Which part of the target does the binder cover? The target is a LuxR family transcriptional regulator from Bacteria, and the contact surface is made mostly of strands and loops. Nonpolar ground (Ile117, Pro118, Ala119, Ala137, Tyr139) lies among positive charges (Lys114, Arg122, Arg141, Arg148), with two acidic loop residues, Glu94 and Asp142, and Phe93 beside Glu94.

Target sequence: MKALLGTLLLAAAVPAAAGPAPASPLLGSWSVDLTRLPIPPEARPKSVTITYSDAGAGKWRADVVVMRPDGSKDHAESVYPLDGTSVPVTGNFEADTTAARLPEANVMIMALAKGGIPASTRIYAVAPDGKTMTETAVYFRDGQPVMRTNYFTRVK

What sits on that surface? The binder is a nanobody, a single antibody domain that grips mainly with three loops, CDR1, CDR2 and CDR3. Residues are numbered sequentially along each chain.

Starting design: QVQLQESGGGSVQAGGSLKLSCAASGRTSSILLRGWFRQAPGQDREFVATISLAFYIDYADSVKGRFTISRDNAKNTGYLQMNSLKPEDTAVYYCAASETFHTRLVEKFAYWGQGTQVTVSS

Structure prediction before any mutation:
Amino acid sequence: MKALLGTLLLAAAVPAAAGPAPASPLLGSWSVDLTRLPIPPEARPKSVTITYSDAGAGKWRADVVVMRPDGSKDHAESVYPLDGTSVPVTGNFEADTTAARLPEANVMIMALAKGGIPASTRIYAVAPDGKTMTETAVYFRDGQPVMRTNYFTRVK
Amino acid sequence: QVQLQESGGGSVQAGGSLKLSCAASGRTSSILLRGWFRQAPGQDREFVATISLAFYIDYADSVKGRFTISRDNAKNTGYLQMNSLKPEDTAVYYCAASETFHTRLVEKFAYWGQGTQVTVSS
């Protein structure tokens, strides 16, 4: 089955339950623009793909696949509600838990932690054309904020 | 509970290259940040580079563009490729590991190797 969610809107009718889920341009698959990564070309992964899909029951699923230069790959996975409840992440080097909120249809905020230690906050924003997404990572280094933005293009 | 072992040090002429390795063993799941520091005679240990589990990289200005830090999480090994070496790069190089994600501060690194000498002659 194809993960097609762009046609659904959150119905305001609480008792009807069967209303279509709200559309979000975040849903779908995204490939990082490797040329804009702030690392030398020889250290870059071969690819990074993020897929967001509707997991039912008000939850989303995230799949992150990183292909390394040696051909090996890492696959991080989580299934999470959008109310900020912390859930497990598998396969992620940076985090063993994630929590997410969707303050706007095109914006998702994720908090990542490992062993109870905050790792980073990630802000995902889809541009108005629905074809580009930014990921801004925010963390602190010795009391100083560090912010990095990566750029993704929709894959289909 | 984490042991770090450096290798790859040695002597080289100015302009040359060396690659340092740092194998980690023990309870490595607590390591969030790998780093390299160096210490010349009569000097304090100085930050060289760090790389996080998520491959966030930080370099001292003095080595940026010449040194490349990397890691292989499957092998629990970190690396420092040192190119265009200068006599002022001569130092004992220490690998280090931290249970915090992002720092340059020596006191935030809980685990240290014994050091490996790098000597760059003019």

How far can the results be trusted? Structures and binding outcomes alike are computed, not measured, and may be mistaken.

## L53P

What happens when Leu53 in CDR2 becomes proline? In the starting design, this leucine packs against the target's Lys114.

Predicted affinity rises, and L53P joins the template, the running best to which each later design is compared. Pro53 leaves Lys114 and rests on the target's Phe93 instead. A likely reason is that a compact nonpolar residue suits an aromatic neighbor better than a charged one.

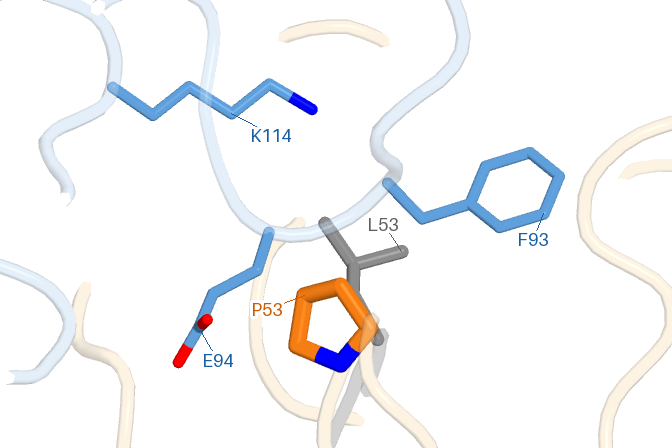
L53P in close-up, with the old side chain gray, the new one orange, and the target's Phe93, Glu94 and Lys114 blue. Dashes in these pictures mark polar contacts in a single prediction; some don't hold up in repeat predictions, and the text doesn't count them.

## Y56F with E99R

Can CDR2 do without a hydroxyl at position 56, while CDR3 swaps a negative charge for a positive one at position 99? In the template, Tyr56 hydrogen-bonds to the target's Arg122 and packs on its Tyr139 and Arg148. Glu99 only grazes the target's Ile117.

The double mutant is a better predicted binder, so both mutations are carried forward. Phe56 gives up the hydrogen bond and packs on Arg122, Ala137 and Tyr139 of the target, while Arg99 touches Ile117 as lightly as Glu99 did. The purely nonpolar ring may suit Ala137 and Tyr139, but the two mutations are not tested apart.

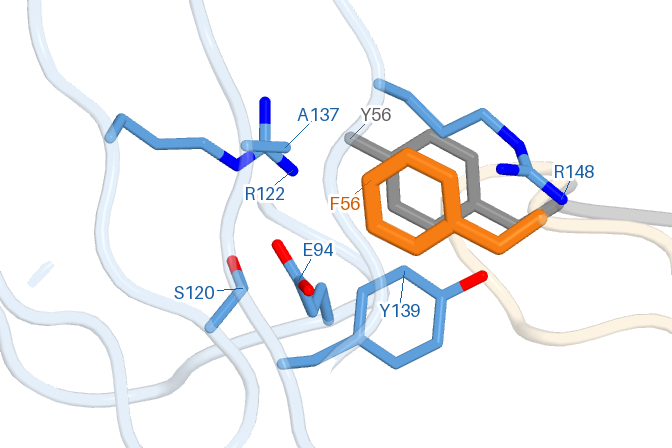
Y56F in close-up, with the target's Glu94, Ser120, Arg122, Ala137, Tyr139 and Arg148.

## F56Y with R104L

What if the hydroxyl returns at position 56 and, in the same design, CDR3 loses the charge of Arg104? In the template, Phe56 packs on the target's Arg122, Ala137 and Tyr139. Arg104 sits near the target's Arg141, a like charge, and its backbone hydrogen-bonds to Asp142.

This design is inferior by the score, and the template stays as it was. Tyr56 packs on Ala137, Tyr139 and Arg148 but does not regain a hydrogen bond to Arg122. Leu104 packs on Arg141 and keeps the backbone bond, and the binder's Asp58 gains a salt bridge with Arg148. These contacts do not account for the loss, nor do they show which mutation causes it.

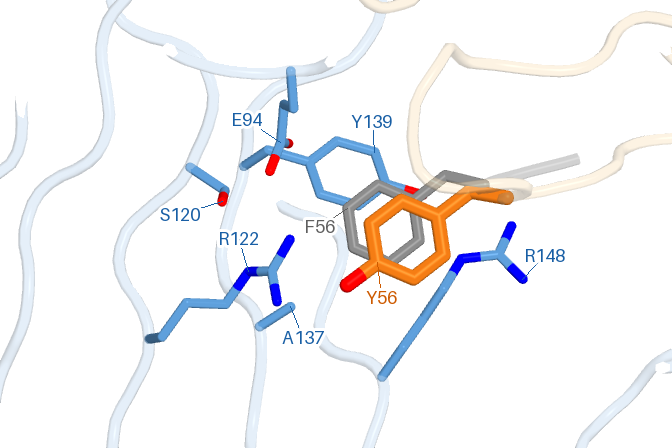
F56Y in close-up, with the target's Glu94, Ser120, Arg122, Ala137, Tyr139 and Arg148.

## R104K

Is any positive side chain good enough at position 104? The template's Arg104 lies close to the target's Arg141 while its backbone hydrogen-bonds to Asp142, and here lysine replaces it with no other mutation.

Predicted affinity falls sharply, and arginine stays. Lys104 keeps the charge, keeps the backbone bond and even packs on Arg141, so the listed contacts do not explain the drop. Positive charge alone, it seems, is not what makes arginine suitable here.

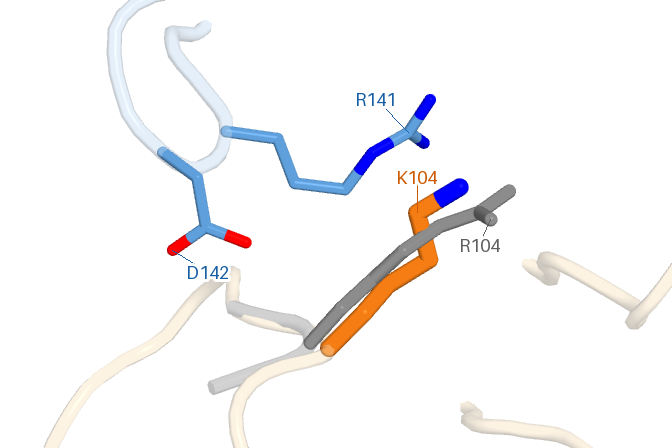
R104K in close-up, with the target's Arg141 and Asp142.

## F55W with R34M

Could CDR2 reach more of the target with a larger ring at position 55, alongside a swap of Arg34 for methionine in CDR1? Neither Phe55 nor Arg34 has a steady contact with the target in the template.

The pair is expected to help, and both mutations enter the template. Trp55 now packs on the target's Ile39 and Ala43, and its backbone hydrogen-bonds to Arg148. Met34 still touches nothing on the target. The larger aromatic surface of tryptophan, set against nonpolar residues, is a plausible source of the gain, though the share due to R34M is unknown.

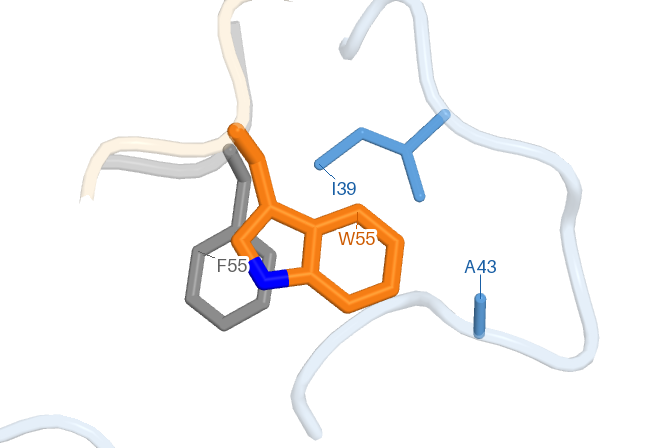
F55W in close-up, with the target's Ile39 and Ala43.

## T103W with R104H

How much change can the tip of CDR3 absorb? Thr103 hydrogen-bonds to the target's Asp142, and next to it Arg104 holds the same residue through its backbone. This design puts tryptophan at 103 and histidine at 104.

It is a far poorer predicted binder, and the template is kept. The model settles on no reliable placement, so there are no new contacts to read. Tryptophan is much bulkier than threonine and may not fit beside Asp142, but R104H could be equally to blame.

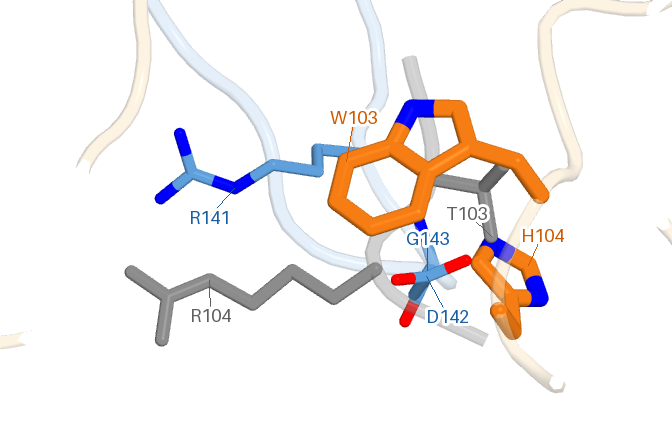
T103W and R104H laid onto the earlier design's pose, with the target's Arg141, Asp142 and Gly143.

## L105K

Does a positive charge at position 105 of CDR3 improve on leucine? The template's Leu105 packs against the target's Asp142, an acidic residue.

The score hardly moves, and the template keeps its leucine. Lys105 packs on Asp142 much as Leu105 does, with no salt bridge in the model. That may be why the added charge brings no visible benefit.

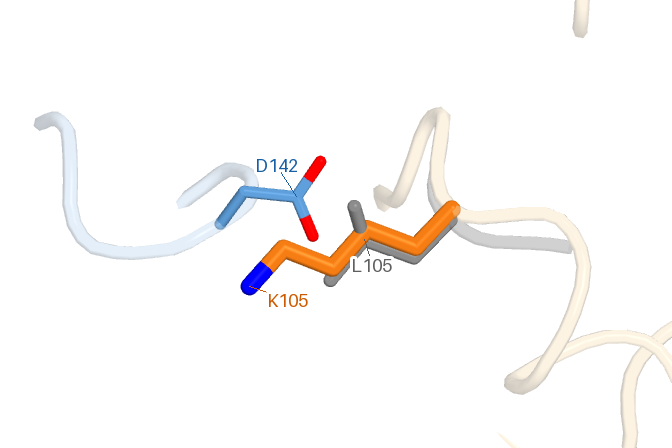
L105K in close-up, with the target's Asp142.

## P53L with D58R

What does CDR2 lose or gain if leucine returns at position 53 and the acid at position 58 turns basic? Pro53 now packs on the target's Phe93 and Glu94, and Asp58 forms a salt bridge with the target's Arg141.

Together the mutations are expected to hurt badly, and neither is kept. No trustworthy pose emerges. Arg58 would replace an attraction to Arg141 with a repulsion, which probably matters. Leucine at 53 also trails proline in the first comparison, though by a smaller margin.

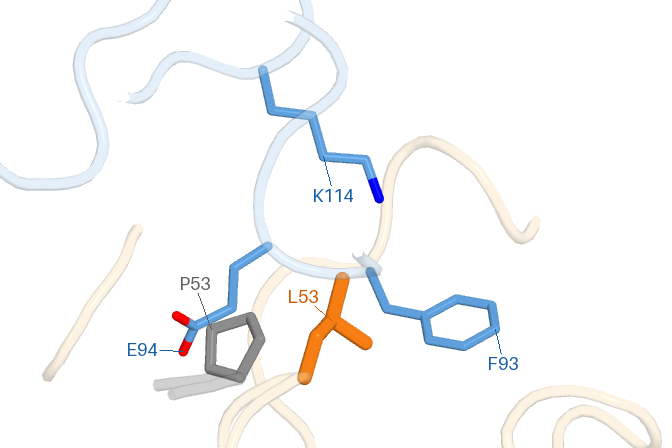
P53L in close-up, with the target's Phe93, Glu94 and Lys114.

## F101L with R104T

Will a smaller, non-aromatic residue do at position 101 in CDR3, with threonine at position 104? Phe101 packs on the target's Ile117, Pro118 and Ala119. Arg104 sits by Arg141 and bonds to Asp142 through its backbone.

By the score this design is greatly inferior, so the template stands. Leu101 packs on Glu94 and Ala119 but loses Ile117 and Pro118. Thr104 packs on Arg141 and gains a hydrogen bond to Asp142, yet this does not rescue the design. Less nonpolar contact at 101 is one likely reason, with the effect of R104T not separated.

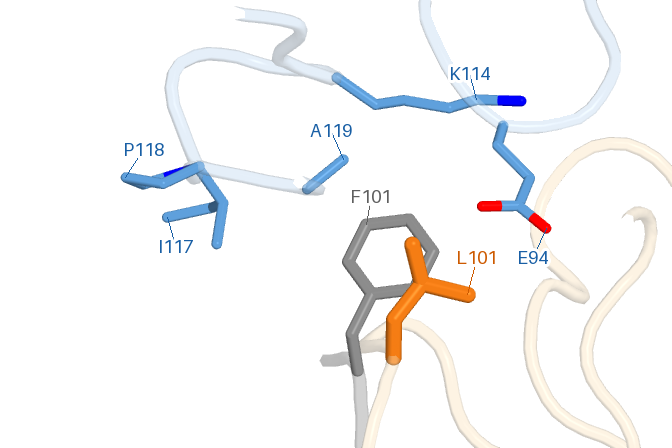
F101L in close-up, with the target's Glu94, Lys114, Ile117, Pro118 and Ala119.

## F101M with T103H

Might a long, flexible methionine serve at position 101, with histidine at position 103? The residues replaced are Phe101, on the target's Ile117, Pro118 and Ala119, and Thr103, bonded to Asp142.

Again predicted affinity drops steeply, and the template is unchanged. The modelled pose is too uncertain to give contacts. Methionine is nonpolar but lacks an aromatic ring, which fits the poor result with leucine, although T103H may contribute as well.

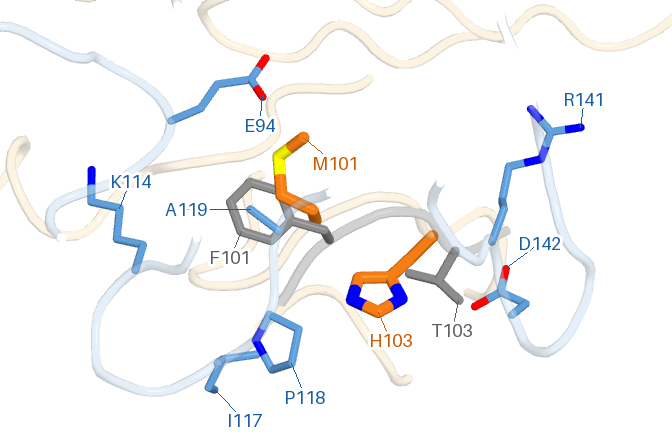
F101M and T103H in close-up, with the target's Glu94, Lys114, Ile117, Pro118, Ala119, Arg141 and Asp142.

## S29L with L105F

What if both ends of the interface become more greasy? Ser29 in CDR1 has only a marginal contact with the target's Lys114, and Leu105 in CDR3 packs on Asp142. They become leucine and phenylalanine.

The result is a much poorer predicted binder, and neither mutation is adopted. Once more the model offers no dependable pose. Each new side chain would place nonpolar bulk near a charged target residue, a poor match in polarity, but the two effects cannot be told apart.

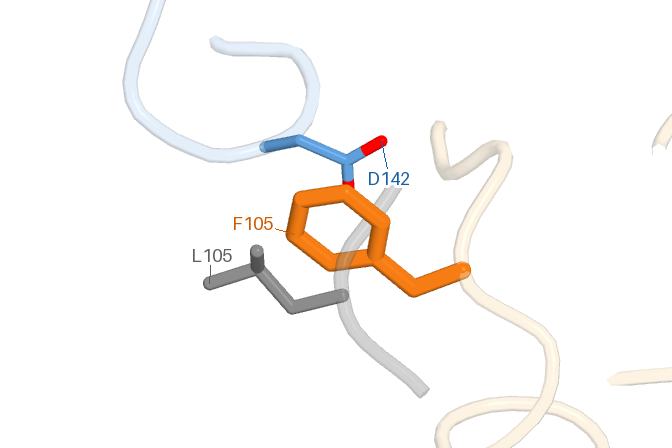
L105F in close-up, with the target's Asp142.

## A54F with H102Y

Is there room for a large ring at position 54 in CDR2, and can tyrosine stand in for histidine at position 102 in CDR3? Ala54 packs on the target's Glu94, and its backbone hydrogen-bonds to Arg148. The His102 side chain bonds to the backbone of Ala119 and packs on Tyr139 and Arg141, while its backbone pairs with that of Asp142.

The score falls a long way, and the template remains. Phe54 spreads over Val66, Phe93 and Glu94 of the target. Tyr102 bonds to Glu94 and still packs on Tyr139 and Arg141, but both the Ala119 and Asp142 bonds are gone. Phe101 also loses Ile117 and Pro118, and Trp55 loses Ala43. The new bulk may disturb neighboring contacts, though which mutation does so is unclear.

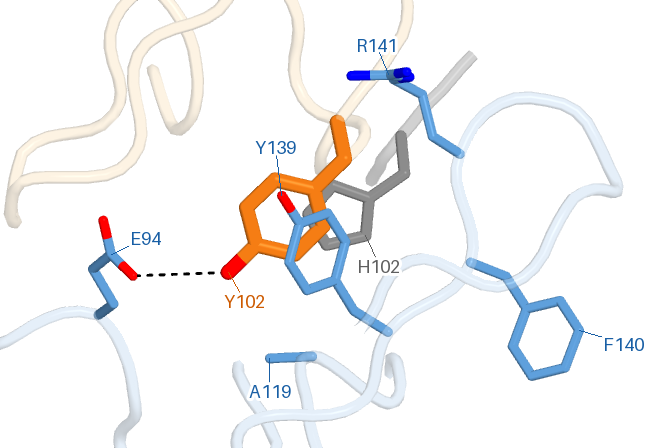
H102Y in close-up, with the target's Glu94, Ala119, Tyr139, Phe140 and Arg141.

## P53Y with H102F

How does the interface respond to aromatic rings at both 53 and 102? Pro53 packs on the target's Phe93 and Glu94, and His102 makes the Ala119 and Asp142 bonds just described.

This combination is predicted to bind far less well, and it is set aside. Tyr53 hydrogen-bonds to the target's Arg68 and still packs on Phe93. Phe102 packs on Arg141 and Val146 but makes neither of histidine's hydrogen bonds. Phenylalanine's side chain cannot hydrogen-bond, which probably costs something here, with P53Y as a second possible cause.

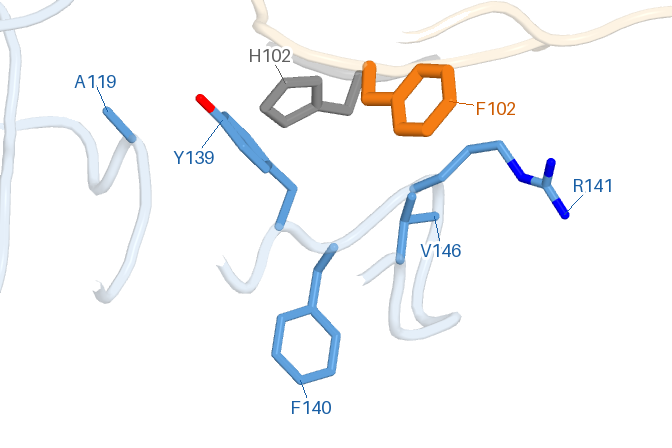
H102F in close-up, with the target's Ala119, Tyr139, Phe140, Arg141 and Val146.

## L32S with L105R

What if two leucines give way to polar residues, serine at 32 in CDR1 and arginine at 105 in CDR3? Leu32 packs on the target's Lys114 and Ile117, and Leu105 on its Asp142.

Predicted affinity improves, and both mutations join the template. Ser32 scarcely meets Lys114, but the neighboring Ile31 gains a backbone hydrogen bond to that lysine, and Phe101 packs on it again. Arg105 packs on Asp142 and forms a salt bridge with it. That pairing of opposite charges likely helps, though L32S is not tested alone.

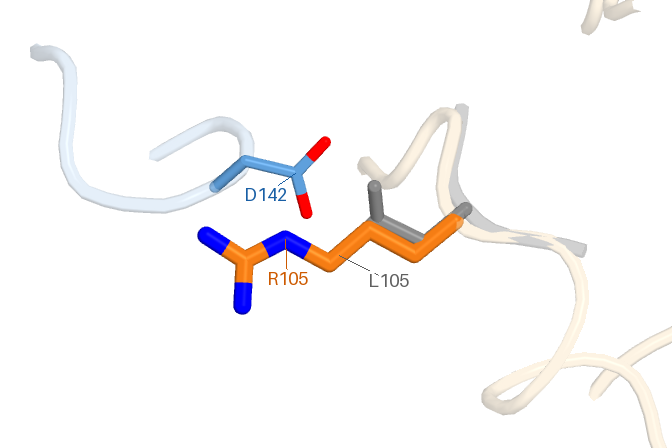
L105R in close-up, with the target's Asp142.

## H102F with R105K

Does phenylalanine fare differently at position 102 when lysine replaces arginine at 105? His102 still holds the backbone of Ala119 through its side chain, and Arg105 has its salt bridge with Asp142.

The design is a poorer predicted binder, so the template keeps histidine and arginine. Phe102 packs on Ala119, Tyr139 and Arg141 and retains the backbone pairing with Asp142, but the side-chain hydrogen bond is lost. Lys105 packs on Asp142 without a salt bridge. Losing these two polar contacts is a reasonable explanation, shared between the mutations.

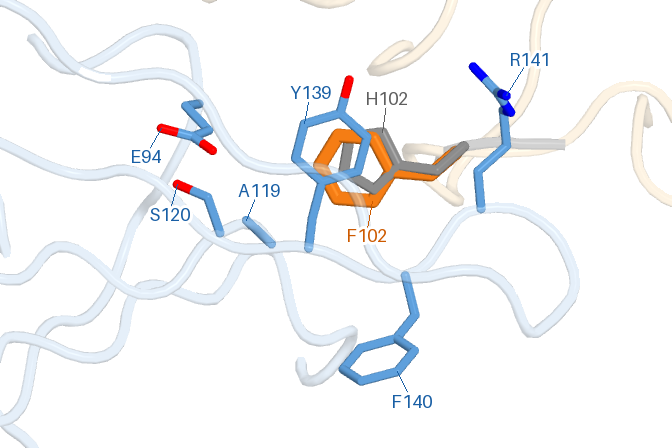
H102F in close-up, with the target's Glu94, Ala119, Ser120, Tyr139, Phe140 and Arg141.

## The design that remains

Which design ends up best? It is the template carrying L32S, R34M, L53P, F55W, Y56F, E99R and L105R, and its predicted gain over the starting design is large.

Final design: QVQLQESGGGSVQAGGSLKLSCAASGRTSSISLMGWFRQAPGQDREFVATISPAWFIDYADSVKGRFTISRDNAKNTGYLQMNSLKPEDTAVYYCAASRTFHTRRVEKFAYWGQGTQVTVSS

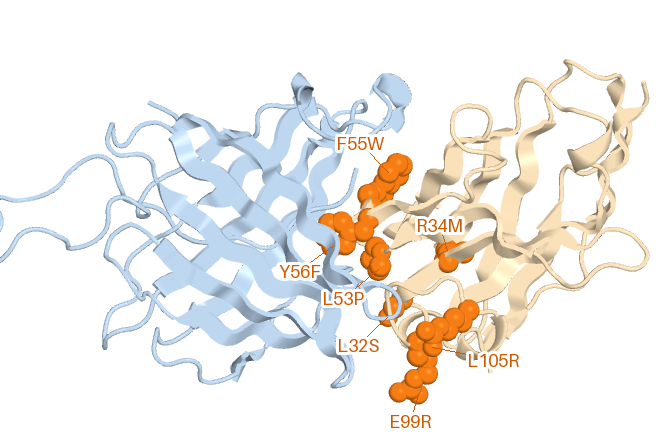
The whole final complex, with the target pale blue, the binder pale orange, and the side chains that differ from the start shown as orange spheres.

## What this target wants

Which positions carry the interface? In CDR3, the predictions favor an aromatic Phe101 on Ile117, Pro118 and Ala119, since the designs with leucine or methionine there score far worse, always with a partner mutation. They favor His102, which hydrogen-bonds and packs at once; the designs with tyrosine or phenylalanine there all do worse. Thr103 and Arg104 are best left alone: lysine at 104 fails by itself in the predictions, for reasons the contacts do not reveal. At 105, arginine can pair with Asp142, while lysine is merely neutral in place of leucine.

And in CDR2? The predictions favor compact Pro53 by Phe93, small Ala54 by Glu94, broad Trp55 on Ile39 and Ala43, nonpolar Phe56 on Ala137 and Tyr139, and acidic Asp58 facing Arg141.

What is best avoided? The predictions speak against a positive charge facing Arg141 from position 58, extra bulk at 54 or 103, and nonpolar side chains facing Asp142 where a salt bridge is possible. Much of this rests on paired mutations, so each lesson is a lead to test, not a settled rule.